# Mutating an antibody Fv against a bacterial DUF1330 protein

The target was a bacterial DUF1330 domain-containing protein, and its site combined a helix with neighbouring loops and strands. All structures and binding effects described here were computed, and none was measured.

Target sequence: MAKGYWIANNNIFDMDGLLRYRDANREVMTKYGAVFLVMHGQQRIQEGSSRAKQIVVEFPSYRDAVDYHDSIEYQNAAKMRRAISEGALVIVEGYDGPQGMHL

Starting Fv: VH: QVQLQQSGPRLVRPSQTLSLTCAISGDSISRYFKPWSWIRQSPSRGLEWLGRTLLFGSWQNDYAVSVKSRITVNPDTSRNQFTLQLNSVTPEDTALYYCARLPVSGSTDSDNRKSYWGQGTLVTVSS VL: QSALTQPASVSGSPGQSITISCTGTSSDVGNIEYVNWYQQHPDKAPKVLLYETSKRPSGVSSRFSGSKSGNTASLTISGLQAEDQADYHCSSKTRGNEYVFGGGTKLTVL

The target helix presented Met15, Leu18 and Leu19 among the charged Asp16, Arg20, Arg22 and Asp23. Loops supplied Phe13, Asp14, His40, Gly41 and Gln42, and strands supplied Met39 and Lys53. Antibody residues are marked heavy or light and numbered sequentially along each chain; unmarked residues belong to the target. Each step mutated the parent sequence, the best design up to that point.

## Heavy S110D and light K93Y

Light Lys93, in CDR-L3, formed salt bridges with Asp14 and Asp16, while heavy Ser110, in CDR-H3, had no stable contact. The variant ranked worse and was discarded. Light Tyr93 lay against Asp16 and heavy Tyr32 gained contact with Met39, but this packing probably could not replace the lost charge pairing.

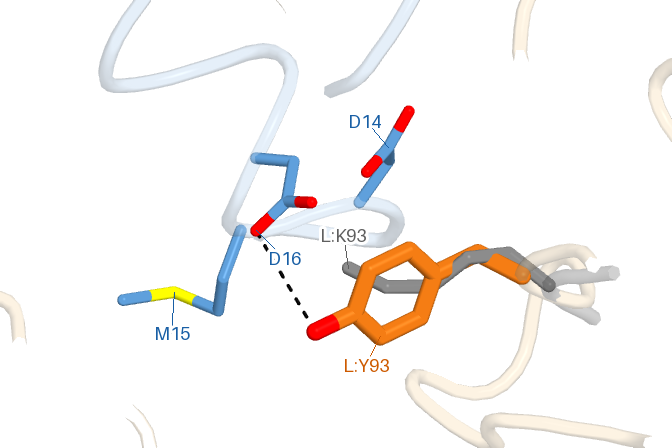
Light K93Y beside Asp14 and Asp16, with the old side chain gray, the new one orange and target residues blue. The close-ups each come from a single predicted structure, whose polar contacts are dashed; the description keeps to bonds found in a majority of the models.

## Heavy F56M and G57F, light N97R

In CDR-H2, heavy Phe56 rested against Leu18, Arg22 and His40, and heavy Gly57 grazed Met39. Light Asn97 hydrogen-bonded to the backbone of Ile12, Phe13 and Met15. Predicted binding was far worse, with no reliable model of the complex. Losing the ring, crowding the loop or breaking the backbone bonds could each have contributed.

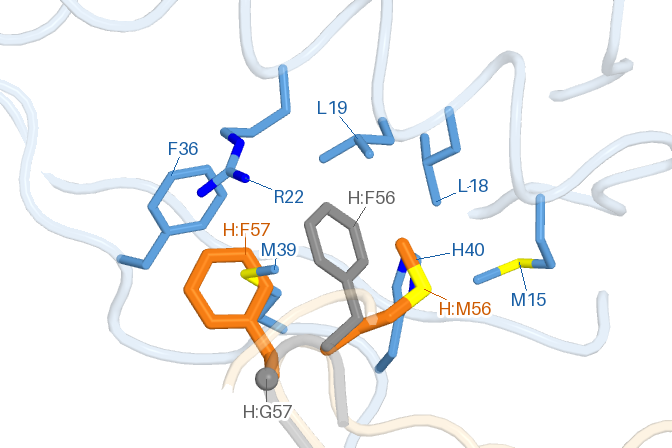
Heavy F56M and G57F near Leu18, Arg22, Met39 and His40.

## Heavy R52K and G106S, light Y99H

Light Tyr99 hydrogen-bonded to Asp16, whereas heavy Arg52 and heavy Gly106 only brushed Met15 and Arg20, respectively. The predicted effect was strongly negative. The Fv could not be placed reliably, perhaps partly because histidine is too short to reproduce the tyrosine's bond.

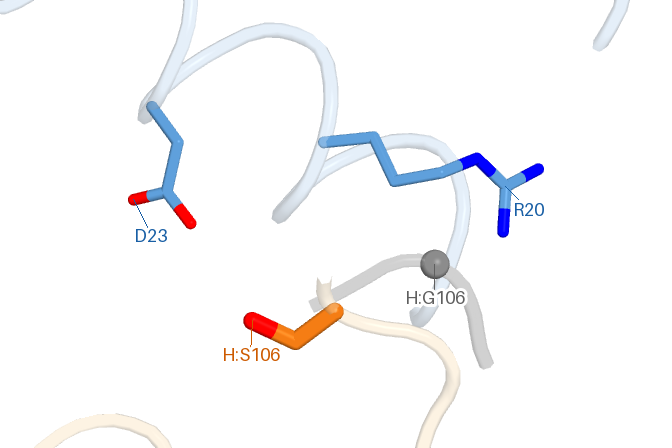
Heavy G106S beside Arg20 and Asp23.

## Heavy F56L and G57F, light K93R

This step altered the heavy-chain ring against Leu18, Arg22 and His40, the adjacent glycine, and the light-chain lysine facing Asp14 and Asp16. It badly underperformed in silico, leaving the binding geometry uncertain. Since arginine preserved the charge, altered shape was the likelier cause.

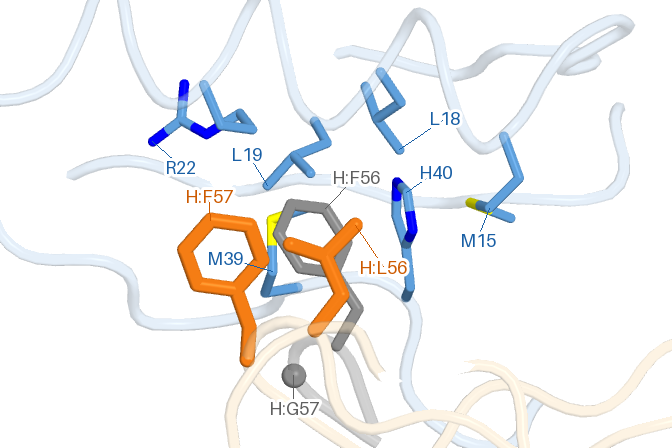
Heavy F56L and G57F among Leu18, Arg22, Met39 and His40.

## Heavy L54G, light K93N and Y99F

Heavy Leu54 skimmed Met15, while light Lys93 and light Tyr99 both engaged Asp16. The variant ranked far worse and yielded no trustworthy complex. Removing both a positive charge and a hydroxyl plausibly left the target's acidic patch short of partners.

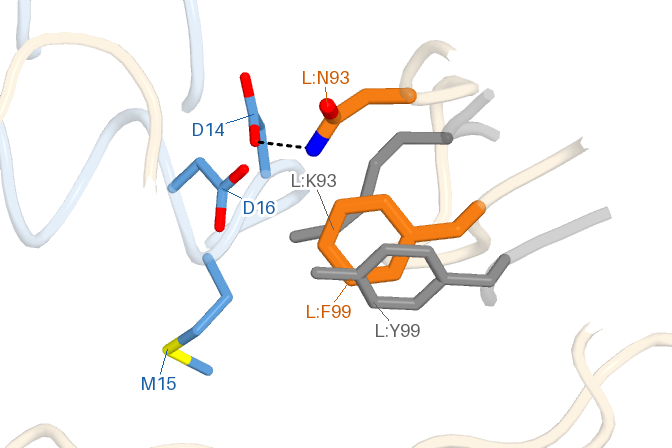
Light K93N and Y99F opposite Asp14 and Asp16.

## Heavy S105Y and G106A

In CDR-H3, heavy Ser105 bonded through its backbone to Asp16 and Arg20, and heavy Gly106 lay at the edge of Arg20. These mutations were predicted to impair binding. Heavy Ala106 contacted Arg20, but heavy Tyr105 retained only the bond to Asp16, and light Lys93 lost its bridge to that aspartate. The added bulk may have shifted the loop.

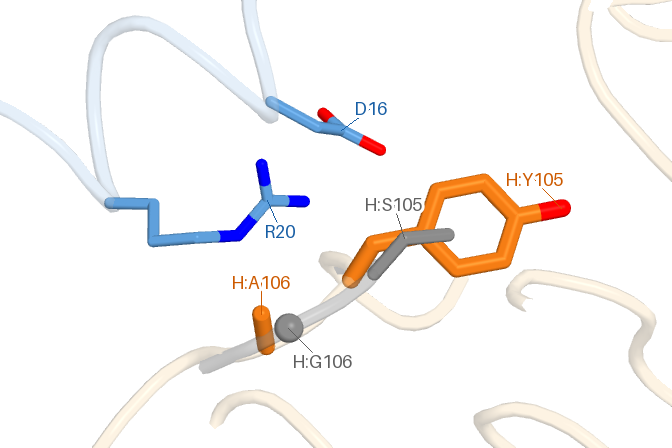
Heavy S105Y and G106A next to Asp16 and Arg20.

## Heavy G57E, S58Y and S105R, light R95E

Heavy Gly57 bordered Met39, heavy Ser58 bonded to the His40 backbone, heavy Ser105 engaged Asp16 and Arg20, and light Arg95 leaned on Phe13. The variant was predicted to bind far worse. No dependable structure emerged, although crowding in CDR-H2 or repulsion between heavy Arg105 and the target's Arg20 seemed possible.

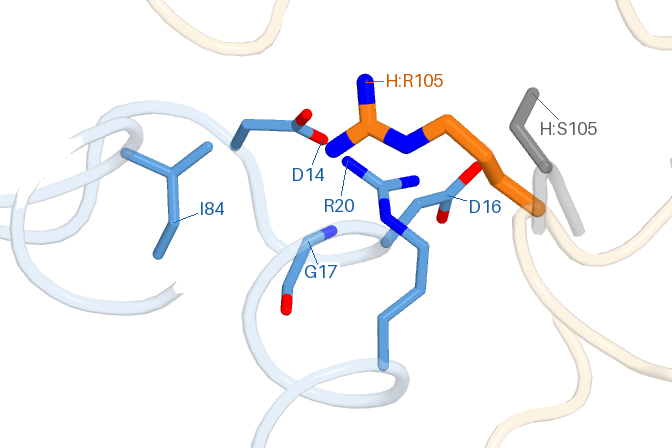
Heavy S105R near Asp14, Asp16 and Arg20.

## Heavy Q60N and S107V

Heavy Gln60, in CDR-H2, touched Met15 and His40 and hydrogen-bonded to Lys53 and the His40 backbone. Heavy Ser107 scarcely reached Leu19. The pair ranked better and replaced the starting design as the parent sequence.

Heavy Val107 settled against Leu19, while heavy Asn60 kept Met15 and Lys53 but released His40. Asp16 lost its links to heavy Ser105 and light Lys93, and Phe13 its contact with light Arg95. Better hydrophobic cover for Leu19 may have outweighed these losses, though neither mutation was tested alone.

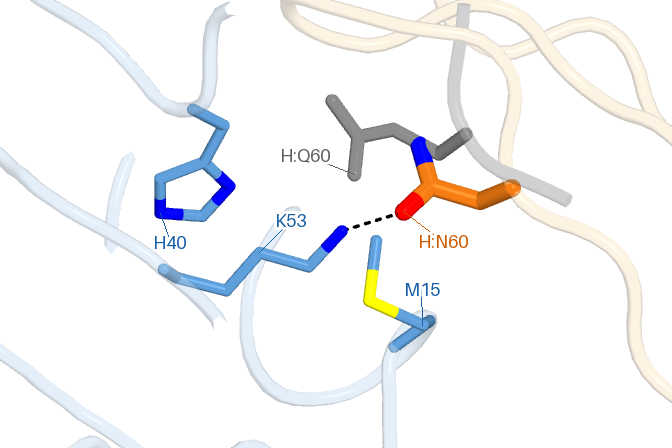
Heavy Q60N with Met15, His40 and Lys53.

## Heavy S58D, light P57A and G96N

Heavy Ser58 now bonded to the His40 backbone and touched Gly41. Light Gly96 grazed Phe13 and Asp14, and light Pro57, in CDR-L2, had no lasting contact. The mutations were predicted to improve binding and were all kept.

Heavy Asp58 retained only the main-chain bond to His40, and neither new light residue steadily engaged the target. Heavy Phe33 exchanged Met15 and Asp16 for Arg22 and Met39, heavy Leu54 gained Leu19, and light Asn97 lost its bond to Met15. The benefit may therefore have come indirectly, through repacking.

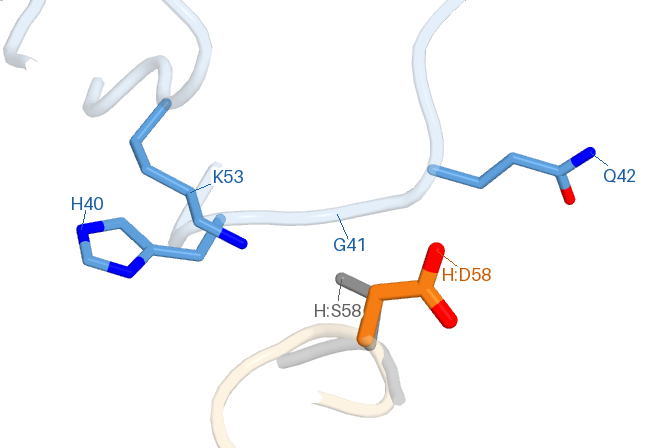
Heavy S58D alongside His40, Gly41, Gln42 and Lys53.

## Heavy T108S and light K93D

In the new parent sequence, heavy Thr108 hydrogen-bonded to Asp23, and light Lys93 again bridged both Asp14 and Asp16. The predicted effect was large and negative, and no credible complex was obtained. An aspartate facing the acidic patch probably turned attraction into repulsion.

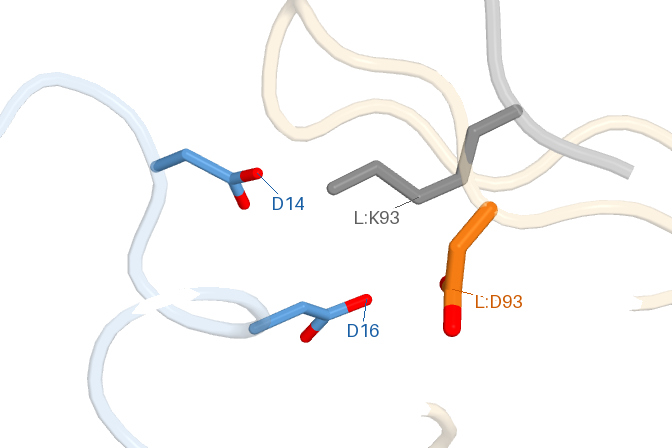
Light K93D facing Asp14 and Asp16.

## Heavy Y32E and T108S, light T94V

Heavy Tyr32, in CDR-H1, lay against Met39, heavy Thr108 held Asp23, and light Thr94 lacked a regular partner. The ranking was essentially unchanged, so the parent sequence stayed. Heavy Glu32 only skirted Met39, while heavy Ser108 preserved the backbone and side-chain bonds to Asp23. Serine's apparent adequacy pointed to light K93D as the preceding step's liability.

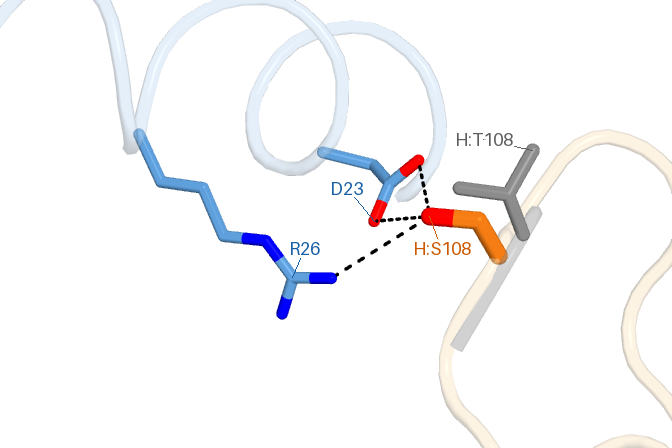
Heavy T108S near Asp23 and Arg26.

## Heavy K34I and N112Q, light K93D

Neither heavy Lys34 nor heavy Asn112 consistently touched the target, whereas light Lys93 paired with Asp14 and Asp16. This combination ranked far worse and could not be positioned with confidence. Charge repulsion was again the simplest explanation.

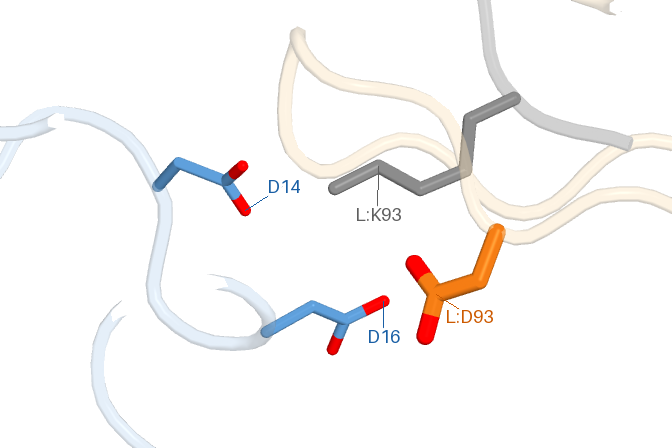
Light K93D with Asp14 and Asp16.

## Heavy Y32E, K34I, T108S and S110P

Heavy Tyr32 contacted Met39 and heavy Thr108 bonded to Asp23; heavy Lys34 and heavy Ser110 had no stable target partners. The variant outperformed the parent sequence in silico and succeeded it.

Heavy Ser108 held Asp23, heavy Glu32 brushed Met39, and heavy Ile34 and heavy Pro110 formed no persistent contacts, so the contacts did not explain the gain. Because heavy Y32E and T108S had appeared in a neutral variant, the isoleucine or proline may have helped, perhaps by shaping a loop.

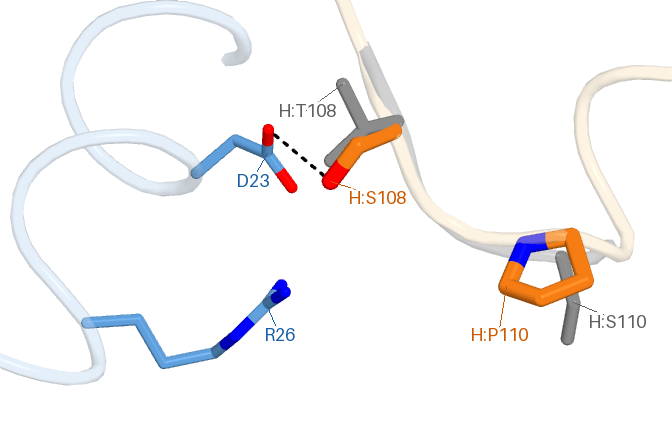
Heavy T108S and S110P with Asp23 and Arg26.

## Heavy S105Q and S108Y

Heavy Ser105 bonded to Arg20 through its backbone, and heavy Ser108 to Asp23 through both backbone and hydroxyl. The variant was predicted to bind worse. The backbone bonds survived, but heavy Tyr108 lacked the side-chain bond, probably because its hydroxyl sat too far out.

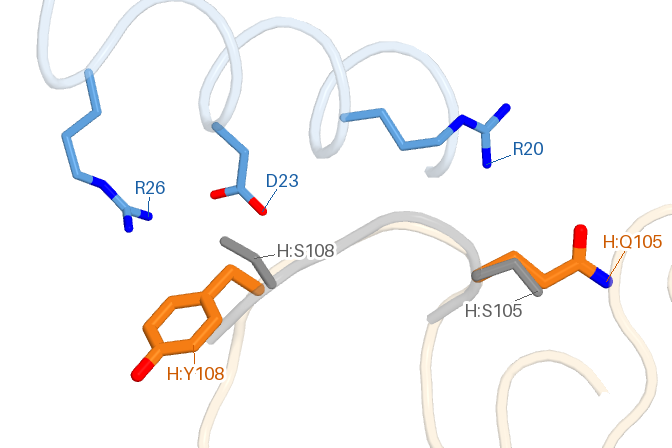
Heavy S105Q and S108Y beside Arg20, Asp23 and Arg26.

## Heavy F56H and V107I, light K93H and Y99N

Heavy Phe56 was by now surrounded by Met15, Leu18, Leu19, Arg22, Met39 and His40. Heavy Val107 covered Leu19 and Arg20, while light Lys93 and light Tyr99 served the acidic patch. The mutations were predicted to impair binding severely, and the new contacts could not be established. A more polar ring in a largely hydrophobic pocket and poorer partners for Asp16 were both plausible causes.

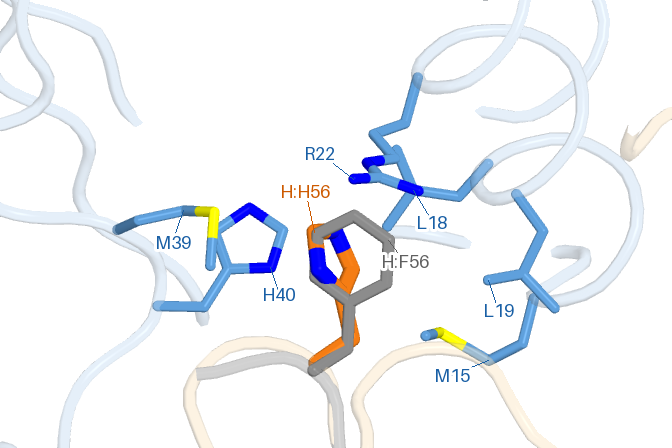
Heavy F56H among Met15, Leu18, Leu19 and Met39.

## Heavy F56M and S108Y, light K93R and Y99N

Heavy Phe56 filled that pocket, heavy Ser108 held Asp23, and light Lys93 and light Tyr99 converged on Asp16. The variant ranked far worse, without a convincing binding mode. Methionine's hydrophobicity and arginine's charge may have been insufficient once the hydroxyls serving Asp16 and Asp23 were removed or displaced.

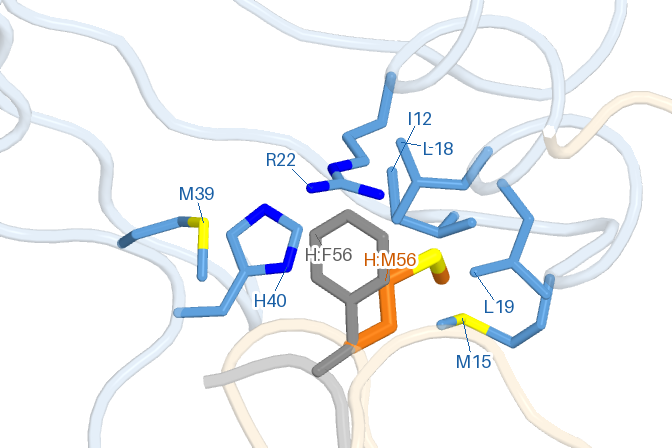
Heavy F56M near Leu18, Leu19, Arg22 and His40.

## Heavy G57N, N60H, G106E and D109T

Heavy Asn60 touched Met15 and bonded to Lys53. The other contacts were marginal: heavy Gly57 near Met39 to Gly41, heavy Gly106 near Arg20 and Asp23, and heavy Asp109 near Asp23. The design underperformed greatly in silico, and its placement was unreliable. Replacing the glycines may have strained the loops, and histidine may have fitted poorly beside Lys53.

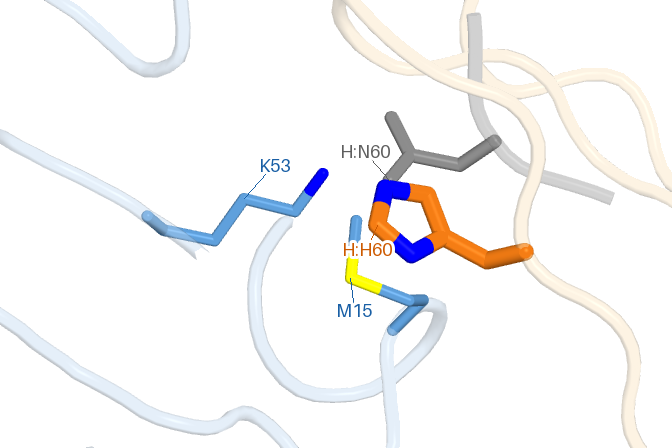
Heavy N60H with Met15 and Lys53.

## Heavy R52T, D58N and S108D, light N97D

Heavy Arg52 formed a salt bridge with Asp16, heavy Asp58 met His40 and Gln42, and heavy Ser108 held Asp23. Light Asn97 bonded to the Phe13 backbone and touched Asp14. The predicted effect was strongly negative, with no interpretable complex. Removing a positive charge and adding carboxylates near target aspartates probably created an electrostatic mismatch.

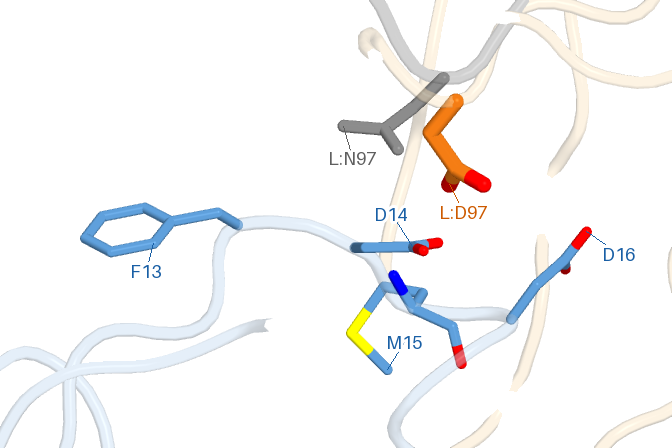
Light N97D beside Phe13, Asp14, Met15 and Asp16.

## The resulting design and what the predictions favored

The best design carried heavy Y32E, K34I, S58D, Q60N, S107V, T108S and S110P with light P57A and G96N. It ranked far better than the starting Fv, and its interface was modelled with confidence.

Final Fv: VH: QVQLQQSGPRLVRPSQTLSLTCAISGDSISREFIPWSWIRQSPSRGLEWLGRTLLFGDWNNDYAVSVKSRITVNPDTSRNQFTLQLNSVTPEDTALYYCARLPVSGVSDPDNRKSYWGQGTLVTVSS VL: QSALTQPASVSGSPGQSITISCTGTSSDVGNIEYVNWYQQHPDKAPKVLLYETSKRASGVSSRFSGSKSGNTASLTISGLQAEDQADYHCSSKTRNNEYVFGGGTKLTVL

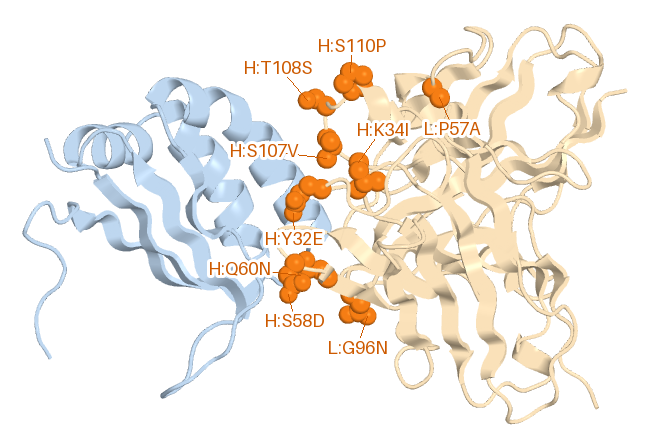
The final complex, with the target pale blue, the binder pale orange and mutated side chains as orange spheres.

The predictions favored hydrophobic cover for Met15, Leu18, Leu19 and Met39, centred on the aromatic heavy Phe56 and supported by heavy Phe33, Leu54, Val104 and Val107. The adjoining Asp14 and Asp16 were best served by positive charges and a hydrogen-bond donor, supplied by light Lys93, heavy Arg52 and light Tyr99.

Around this centre, the models preferred compact polar residues: light Asn97 at the Phe13 backbone, heavy Asn60 at Lys53, and serine or threonine at heavy position 108 for Asp23. Heavy Asp58 and heavy Ser105 used their backbones to hold His40 and Arg20, respectively.

The predictions disfavored acidic residues directly facing the target's aspartates, bulky replacements for heavy Ser105 or Ser108, and loss of heavy Gly57 or Gly106. Every variant that replaced heavy Arg52 or Phe56, or light Lys93, Asn97 or Tyr99, also ranked worse. Because mutations always came in groups, these preferences remained inferences from combinations.